# An antibody Fv against a Gluconacetobacter transposase

The target is a Gluconacetobacter transposase, possibly just one domain of it, and the binder is an antibody Fv.

Target: MTPWRCWHELHASRGGLTEGLGAGMGKQKIFSRPVGLAVNEIDAWCRNQDLGPRQSRFVRHLVIVMDRAYLTIRAQQISEELRVFFS

Starting design: VH: QVQLVETGGGLVQPGGSLRLSCEASEITLSNKAATWVRQAPGKGLEWVSLILKDDDTNLSDSLKGRFTVSRDNSKNTMNLEMNSLRAGDTAVYYCARLTYEGGIYTEVWGQGTTVTVSS VL: AIQLTQSPSSLSASVGDRVTITCQATHDILINLNWYQQKPGKAPKLLIYDASKLQTGVPSRFSGSGFGTTFTFTISSLQPEDIATYFCHQDYSLPSIFGPGTKVEIK

This is the structural model for those sequences.
Amino acid sequence: MTPWRCWHELHASRGGLTEGLGAGMGKQKIFSRPVGLAVNEIDAWCRNQDLGPRQSRFVRHLVIVMDRAYLTIRAQQISEELRVFFS
Amino acid sequence: QVQLVETGGGLVQPGGSLRLSCEASEITLSNKAATWVRQAPGKGLEWVSLILKDDDTNLSDSLKGRFTVSRDNSKNTMNLEMNSLRAGDTAVYYCARLTYEGGIYTEVWGQGTTVTVSS
Amino acid sequence: AIQLTQSPSSLSASVGDRVTITCQATHDILINLNWYQQKPGKAPKLLIYDASKLQTGVPSRFSGSGFGTTFTFTISSLQPEDIATYFCHQDYSLPSIFGPGTKVEIK
């Protein structure tokens, strides 16, 4: 519950990295790659919730695991877009 | 079962030209992505070129200006024209058809044709 | 352009052993990393695409994982027919690049 709330609130302000990939003849696929959540933002969130050191380490660990899963799903979606573009 | 066959390899002198063909049978190359990949003797694999389903092409930067990839849908072939050949172009050249349909990626490969560039 | 390295460059293992090969990329390529098997005198065969997806007809003893710049390929129980050279390959961006290969032999 707490790790999920942390992840969700930080996710709402997540940045992205715009990329363009060429496929010849001047065609480009433009997409936004998500940037991973910063550990210092997770720690700041835990401090703002007055969490103790033990619970803060637990939240940080789980948020990192959740964020890796999210980034993997986004990478899969981007890979499918690229496979369509390069087919 | 032989679905892709590369032809046109052989011995050529430096500065010479060759045209390789990748001919498909029982499968189509029309409106499908296809690629050329080469392998020098005792070396790893090197991407050469890509042709997309709409005939857009891309070649390795080091090969632009010397090599050209094209497709002939009436013959169900993809071709690689190689000019100004060098010893470093000596390799087995493979063609492959690439498809991504229904969320499933598949590849069909030929068995390769050998190009030897030697005096 | 993106560069790939593989480790080890070669290995020997017994039938039934777990074999692991690592591929490193110089740039973040998300999950766009594939694994190929090549036997002497034969064309490459795609085993795994998109880091972890098993190609149709490939035995389940083959697996892959990774994200970003570090990827692993595993044979859970090495079989005699798995003697080959294994290549990683990135197709995130052109030019697509193959790794240098890892030669796998049976002791």

All structures here are modeled, so every binding effect is a prediction rather than a measurement. Numbering runs sequentially along each chain. Binder residues are marked VH or VL, and unmarked residues belong to the target.

The starting design lies along the target's last helix. VL touches the stretch around Ala75 and Ser79, forms salt bridges to Arg83, and reaches strand residues Glu19 and Arg33. VH meets the far end of the helix and terminal Ser87, while two of its aspartates pair with Lys27.

## Glutamate in place of VH Ala33, isoleucine in place of VH Leu52

VH Ala33 rests against Ser87, and VH Leu52 against Phe86. Predicted affinity declines from the running best, which is still the starting design.

The isoleucine keeps Phe86, but the glutamate only grazes that ring. The binder shifts, and VL Asp28 loses its salt bridge to Arg33. A long, charged side chain may fit poorly here, though the isoleucine could also contribute.

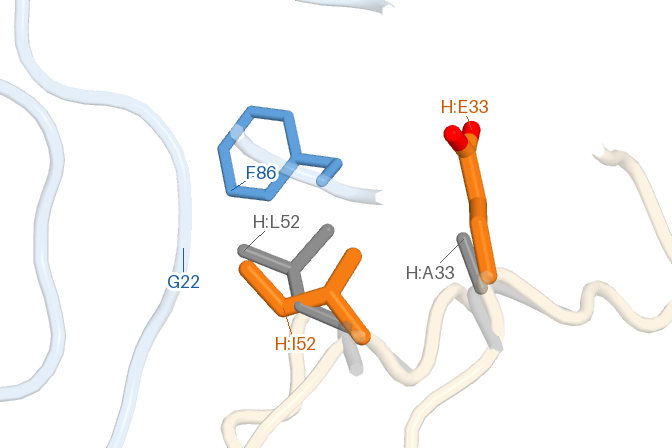
Glutamate at VH 33 and isoleucine at VH 52 near Gly22 and Phe86, with the old binder laid onto the new pose (old side chains gray, new orange, target blue). Each close-up shows one of several predicted models, with close polar atoms joined by dashes; the text goes by what most predictions agree on, which may be fewer bonds.

## Methionine in place of VH Leu52, serine in place of VL Asp91, leucine in place of VL Tyr92

VH Leu52 touches Phe86, and VL Asp91 pairs with Arg83. VL Tyr92 hydrogen-bonds to Glu19 and Arg33 and lies against Leu21, Phe31 and Leu82. Versus the running best, this variant is predicted to bind far worse.

No reliable pose emerges. Removing both a charge partner and a well-connected aromatic ring plausibly costs too much.

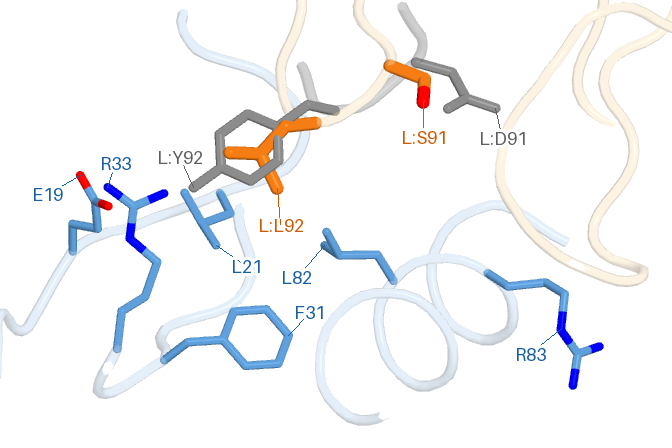
Serine at VL 91 and leucine at VL 92, with Glu19, Arg33 and Arg83.

## Threonine in place of VL Asn32, tryptophan in place of VL Ser96

VL Asn32 brushes Ser79 and Leu82, while VL Ser96 has no lasting contact. This variant is a stronger predicted binder than the running best, and both edits are carried forward.

The threonine only skims Leu82, but the tryptophan packs against Phe86, and VH Lys53 gains a backbone hydrogen bond with Ser87. Covering a hydrophobic ring with a large indole is an attractive explanation, although neither edit is tested alone.

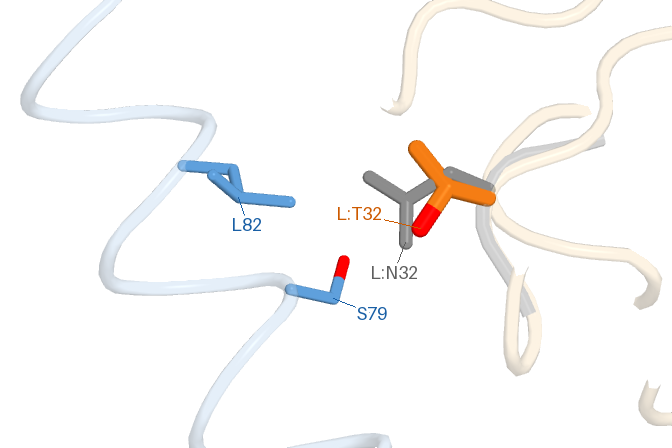
Threonine at VL 32, with Ser79 and Leu82.

## Glycine in place of VH Ala33, serine in place of VH Thr99

VH Ala33 sits against Ser87, and VH Thr99 makes no steady contact. With these edits applied, predicted binding is reduced.

The glycine scarcely reaches Ser87, the serine stays clear of the target, and VH Leu52 loses a contact with Lys27. Deleting the alanine's methyl group may sacrifice packing and loosen the loop.

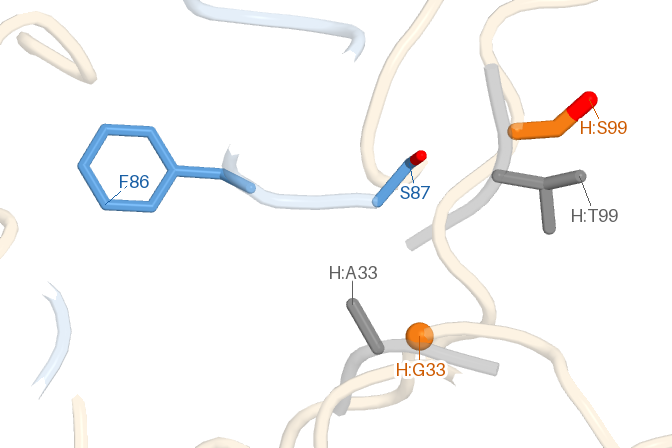
Glycine at VH 33 and serine at VH 99, with Phe86 and Ser87.

## Serine in place of VH Thr99, asparagine in place of VL Ser52, serine in place of VL Lys53

None of the original residues touches the target consistently. Predicted affinity improves over the running best, and all three edits are kept.

VH Ser99 just reaches Phe86, and the new VL residues remain out of contact. Yet the pose shifts: VH Ala33 leaves Ser87 to pack against Phe86 and form a backbone hydrogen bond with it, while VH Lys32 takes up Ser87. The benefit seems indirect, and the contacts do not reveal which edit causes it.

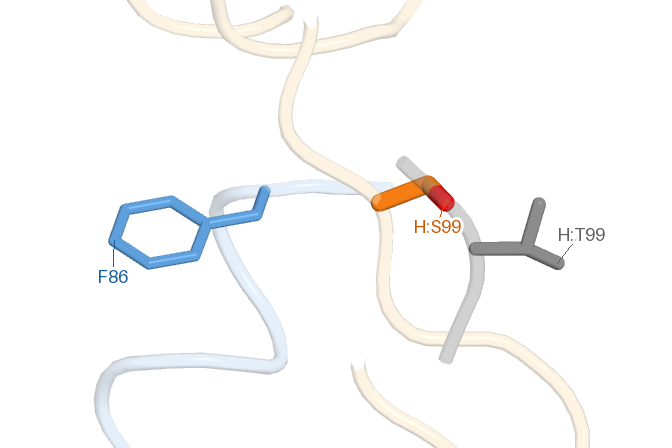
Serine at VH 99, with Phe86.

## Valine in place of VH Lys53, glycine in place of VH Asp56, methionine in place of VH Asn58

VH Lys53 now hydrogen-bonds to the backbone of Val84 and Ser87. VH Asp56 and VH Asn58 bond to the backbone of a target loop, at Ala23 and Gly22 respectively. Compared with the running best, the variant is expected to bind much worse.

Valine touches Ser87 and methionine Ala23, while glycine makes only fleeting contact. The pose moves, breaking the bond between VH Ala33 and Phe86. Exposed backbone favors polar partners, and these side chains probably fail to substitute because none offers a comparable hydrogen bond.

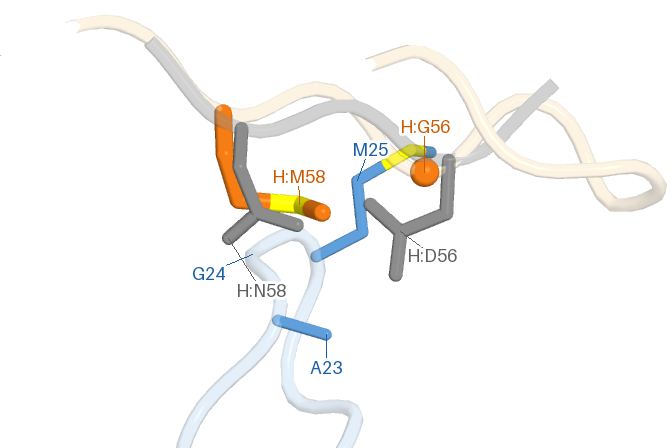
Glycine at VH 56 and methionine at VH 58 near Ala23, Gly24 and Met25, with the old binder laid onto the new pose.

## Tryptophan in place of VH Ser99, threonine in place of VL Leu94

VH Ser99 lightly touches Phe86, as VL Leu94 does Gly20. The variant is a weaker predicted binder than the running best.

Tryptophan packs against Phe86 and Ser87, and the threonine makes a backbone hydrogen bond to Glu19. However, VH Lys53 loses its bond to Val84, and VH Leu52 leaves Lys29. The added bulk may win contacts at the expense of better ones nearby.

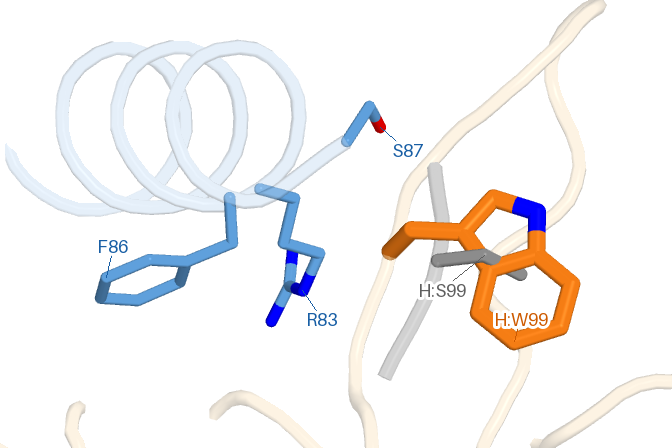
Tryptophan at VH 99, with Arg83, Phe86 and Ser87.

## Leucine in place of VH Asn58, valine in place of VH Leu98

VH Asn58 bonds to the Gly22 backbone, and VH Leu98 lies against Phe86. With both edits applied, modeled binding is sharply reduced.

The complex has no dependable pose. Leucine resembles asparagine in size but lacks its amide, and the shorter valine may fall short of Phe86.

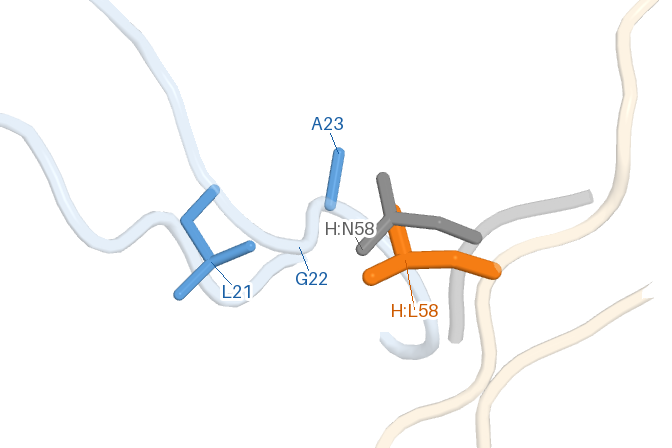
Leucine at VH 58, with Leu21, Gly22 and Ala23.

## Asparagine in place of VH Tyr100, glutamate in place of VL Tyr92

VH Tyr100 hydrogen-bonds to Glu80, packs against Glu80 and Arg83, and makes a backbone bond to Ser87. VL Tyr92 meets Arg33 through packing and a backbone bond. Predicted affinity falls steeply from the running best.

The binder cannot be placed with confidence. Both rings are gone, so the smaller polar replacements probably supply too little surface against the arginines.

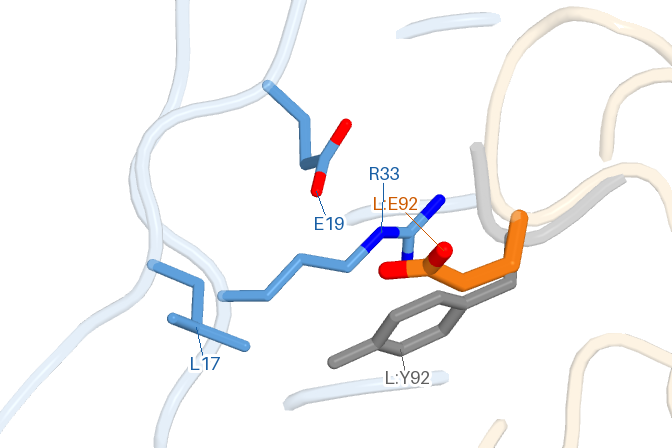
Glutamate at VL 92 near Leu17, Glu19 and Arg33, with the variant laid onto the earlier design's pose.

## Isoleucine in place of VH Thr57, aspartate in place of VH Asn58

VH Thr57 shares a backbone-to-backbone hydrogen bond with Ala23, and VH Asn58 bonds to Gly22. Against the running best, this pair is computed to bind worse.

Both bonds survive, but neighboring VH Asp56 loses its bond to Ala23. A second carboxylate so close may unsettle it. The setback is milder than in the variants with a nonpolar residue at VH 58, consistent with the Gly22 bond mattering.

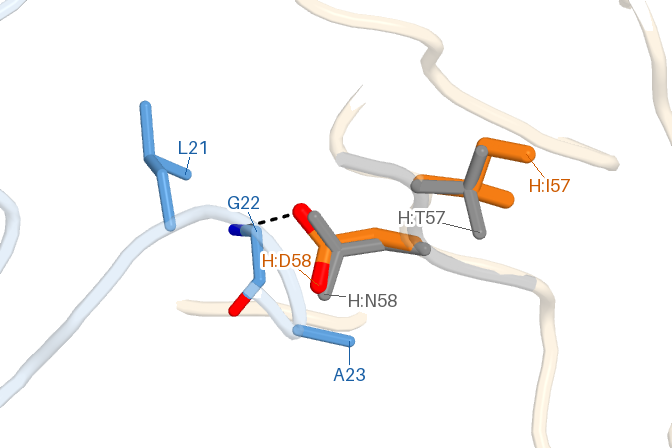
Isoleucine at VH 57 and aspartate at VH 58, with Leu21, Gly22 and Ala23.

## Glutamate in place of VH Ala33, glutamine in place of VH Leu98, threonine in place of VL Asp91

VH Ala33 and VH Leu98 both contact Phe86, while VL Asp91 now makes a backbone bond to Arg33. This variant is predicted to be a far weaker binder than the running best.

Threonine preserves the Arg33 bond. Glutamate touches Phe86 without the alanine's backbone bond, glutamine loses contact, and the pose shifts. Polar replacements seem poorly suited to this hydrophobic ring.

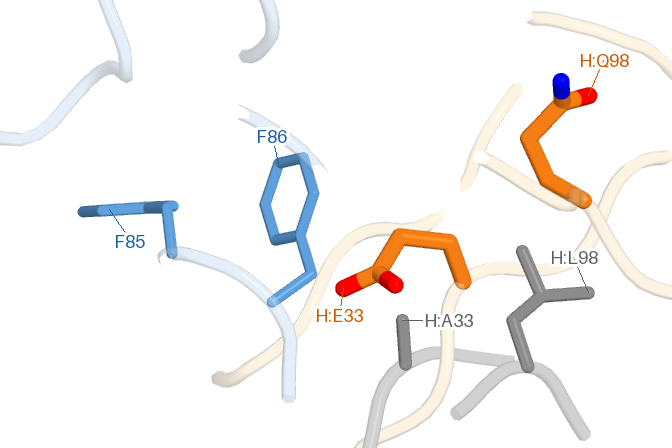
Glutamate at VH 33 and glutamine at VH 98, with Phe85 and Phe86.

## Proline in place of VH Leu50, valine in place of VH Asn58, alanine in place of VH Ser99

VH Leu50 grazes Leu21, VH Asn58 holds Gly22, and VH Ser99 skims Phe86. With these changes, binding is expected to be greatly reduced.

Alanine behaves much like serine, proline makes no stable contact, and valine trades the Gly22 bond for packing against Leu21. VH Tyr100 also lets go of Glu80. The lost hydrogen bonds may be responsible, as may distortion from proline, which has no backbone NH.

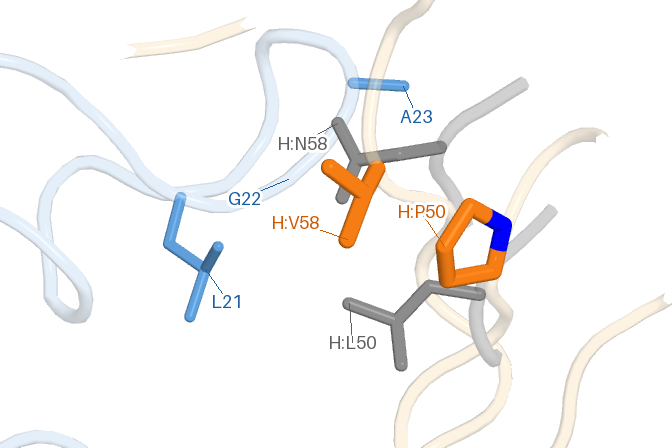
Proline at VH 50 and valine at VH 58, with Leu21, Gly22 and Ala23.

## Phenylalanine in place of VH Tyr100, methionine in place of VL Ile31, tryptophan in place of VL Tyr92

VH Tyr100 engages Glu80, Arg83 and Ser87. VL Ile31 lies on Thr72, Ala75 and Gln76, and VL Tyr92 on Arg33. Computed affinity shows a large decline from the running best.

Although each edit looks conservative, no trustworthy pose results. Phenylalanine lacks a hydroxyl to offer Glu80, but altered shape at either VL position could matter as much.

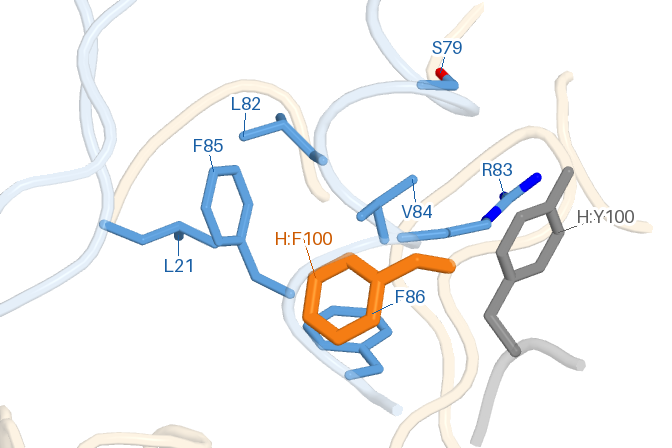
Phenylalanine at VH 100 near Ser79, Arg83 and Phe86, with the variant laid onto the earlier design's pose.

## Isoleucine in place of VH Leu50 and VH Leu52, threonine in place of VL Ser93

VH Leu52 nestles among Leu21, Lys29 and Phe86. VH Leu50 brushes Leu21, and VL Ser93 brushes Glu19. Versus the running best, the modeled variant binds far worse.

VH Ile50 reaches Phe86 and the threonine bonds to Glu19, but VH Ile52 switches to Gln28 and Phe85. VH Asp54 loses its salt bridge to Lys29, and VH Lys53 its bond to Val84. Branching closer to the backbone may disturb this loop's fit.

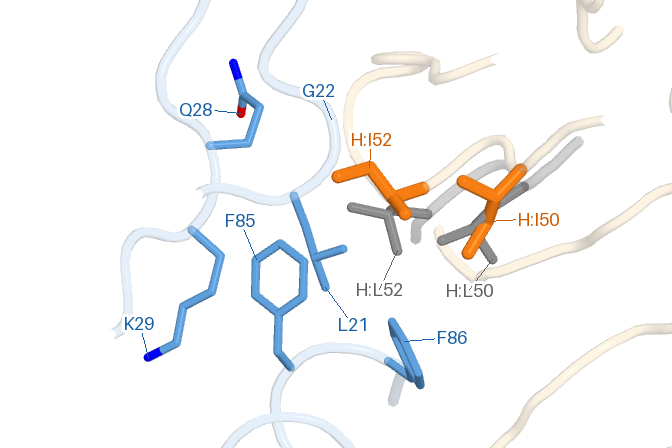
Isoleucines at VH 50 and 52, with Leu21, Gln28, Lys29, Phe85 and Phe86.

## Phenylalanine in place of VH Leu98, glycine in place of VL Thr32, tyrosine in place of VL Asp50

VH Leu98 contacts Phe86, and VL Thr32 lightly touches Arg33, Ala75 and Ser79. VL Asp50 hydrogen-bonds to Ser79 and forms a salt bridge with Arg83. The variant is a much weaker predicted binder than the running best.

Its placement is uncertain. Tyrosine cannot balance the charge of Arg83, and two added rings may crowd the helix.

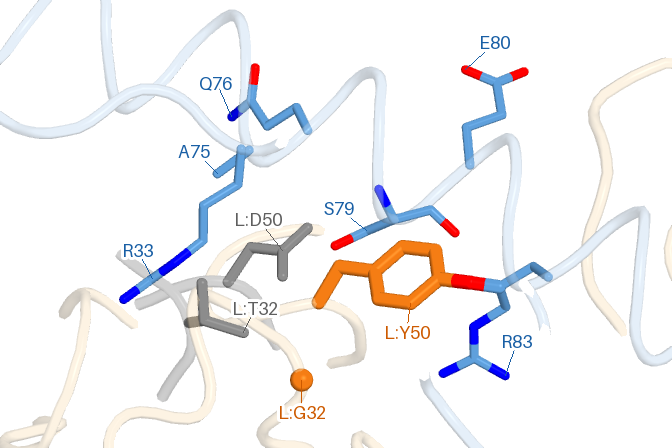
Glycine at VL 32 and tyrosine at VL 50, with Arg33, Ala75, Ser79 and Arg83.

## Tyrosine in place of VH Asn58, tryptophan in place of VH Tyr100

The original side chains hydrogen-bond to Gly22 and Glu80 respectively. With these edits in place, predicted binding is heavily reduced.

The tyrosine packs against Leu21 and Gly22, and the tryptophan retains Glu80, Arg83 and the backbone bond to Ser87. Both side-chain hydrogen bonds vanish, however, as does that from VH Asp56 to Ala23. Larger rings apparently cannot make up for well-placed polar groups.

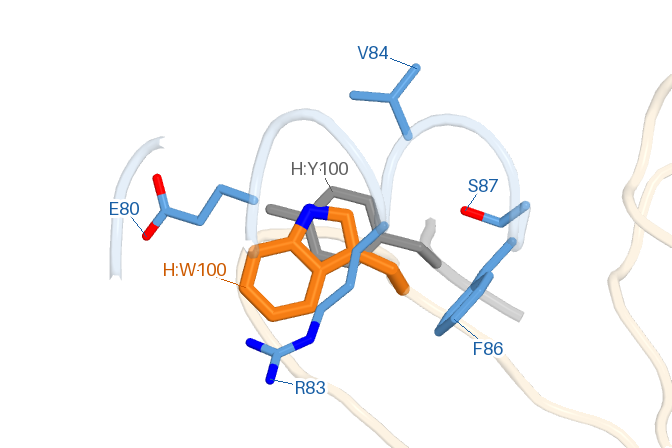
Tryptophan at VH 100, with Glu80, Arg83 and Ser87.

## Valine in place of VH Leu50, tryptophan in place of VH Tyr105, threonine in place of VL Asp50

VH Leu50 skims Leu21, VH Tyr105 spans Arg83 and Phe86, and VL Asp50 engages Ser79 and Arg83. Predicted affinity drops far below the running best.

Valine loses contact, tryptophan keeps only Arg83, and threonine offers Arg83 a neutral hydrogen bond. The pose shifts, pulling VH Ala33 off Phe86. Poorer charge pairing and less cover for Phe86 are both plausible causes.

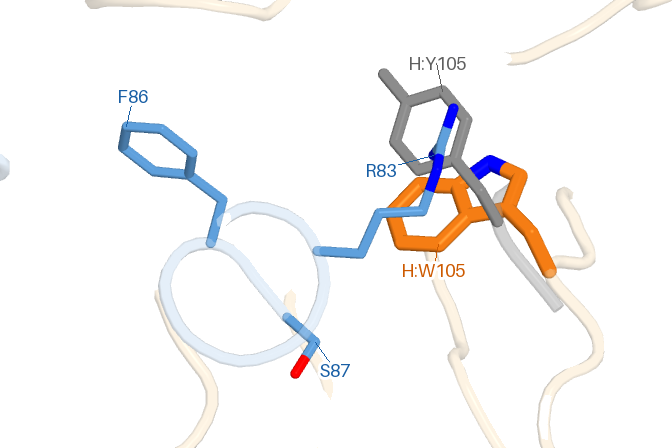
Tryptophan at VH 105, with Arg83, Phe86 and Ser87.

## What the predictions favor

The best design carries serine in place of VH Thr99, threonine in place of VL Asn32, asparagine in place of VL Ser52, serine in place of VL Lys53 and tryptophan in place of VL Ser96. It is predicted to bind far better than the starting design, with a confidently modeled interface.

Final design: VH: QVQLVETGGGLVQPGGSLRLSCEASEITLSNKAATWVRQAPGKGLEWVSLILKDDDTNLSDSLKGRFTVSRDNSKNTMNLEMNSLRAGDTAVYYCARLSYEGGIYTEVWGQGTTVTVSS VL: AIQLTQSPSSLSASVGDRVTITCQATHDILITLNWYQQKPGKAPKLLIYDANSLQTGVPSRFSGSGFGTTFTFTISSLQPEDIATYFCHQDYSLPWIFGPGTKVEIK

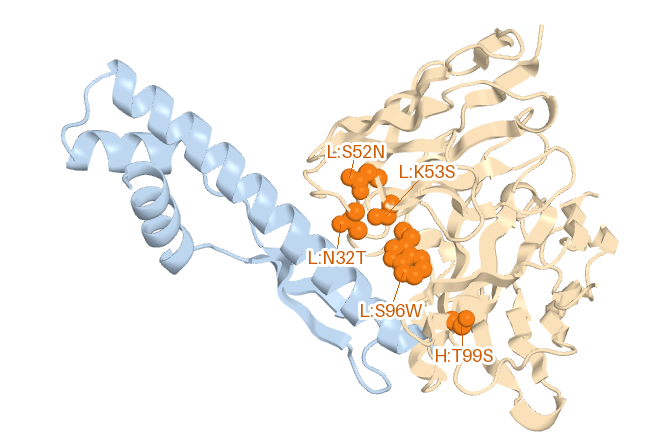
The final complex, with the target pale blue, the binder pale orange and side chains that differ from the start as orange spheres.

Because edits always come in groups, preferences at single positions remain inferences. The predictions favor enclosing Phe86 with well-fitted hydrophobic side chains: VH Ala33, VH Leu52, VH Leu98, VH Tyr105 and VL Trp96. Arg83 appears to want a carboxylate at VL 50, along with a tyrosine at VH 100 that also bonds to Glu80.

Exposed target backbone favors polar partners, namely VH Asp56 and VH Asn58 at the Gly22–Ala23 loop and VH Lys53 at the end of the helix. VH Asp54 pairs with Lys29, VL Tyr92 covers Arg33, and nonpolar VL Leu30, VL Ile31 and VL Phe67 lie along the earlier helical turns.

The predictions discourage polar replacements at VH 33 and 98, bulk at VH 99, and loss of the charge at VL 50. They also weigh against trading established hydrogen bonds for extra packing, even when the replacement looks conservative.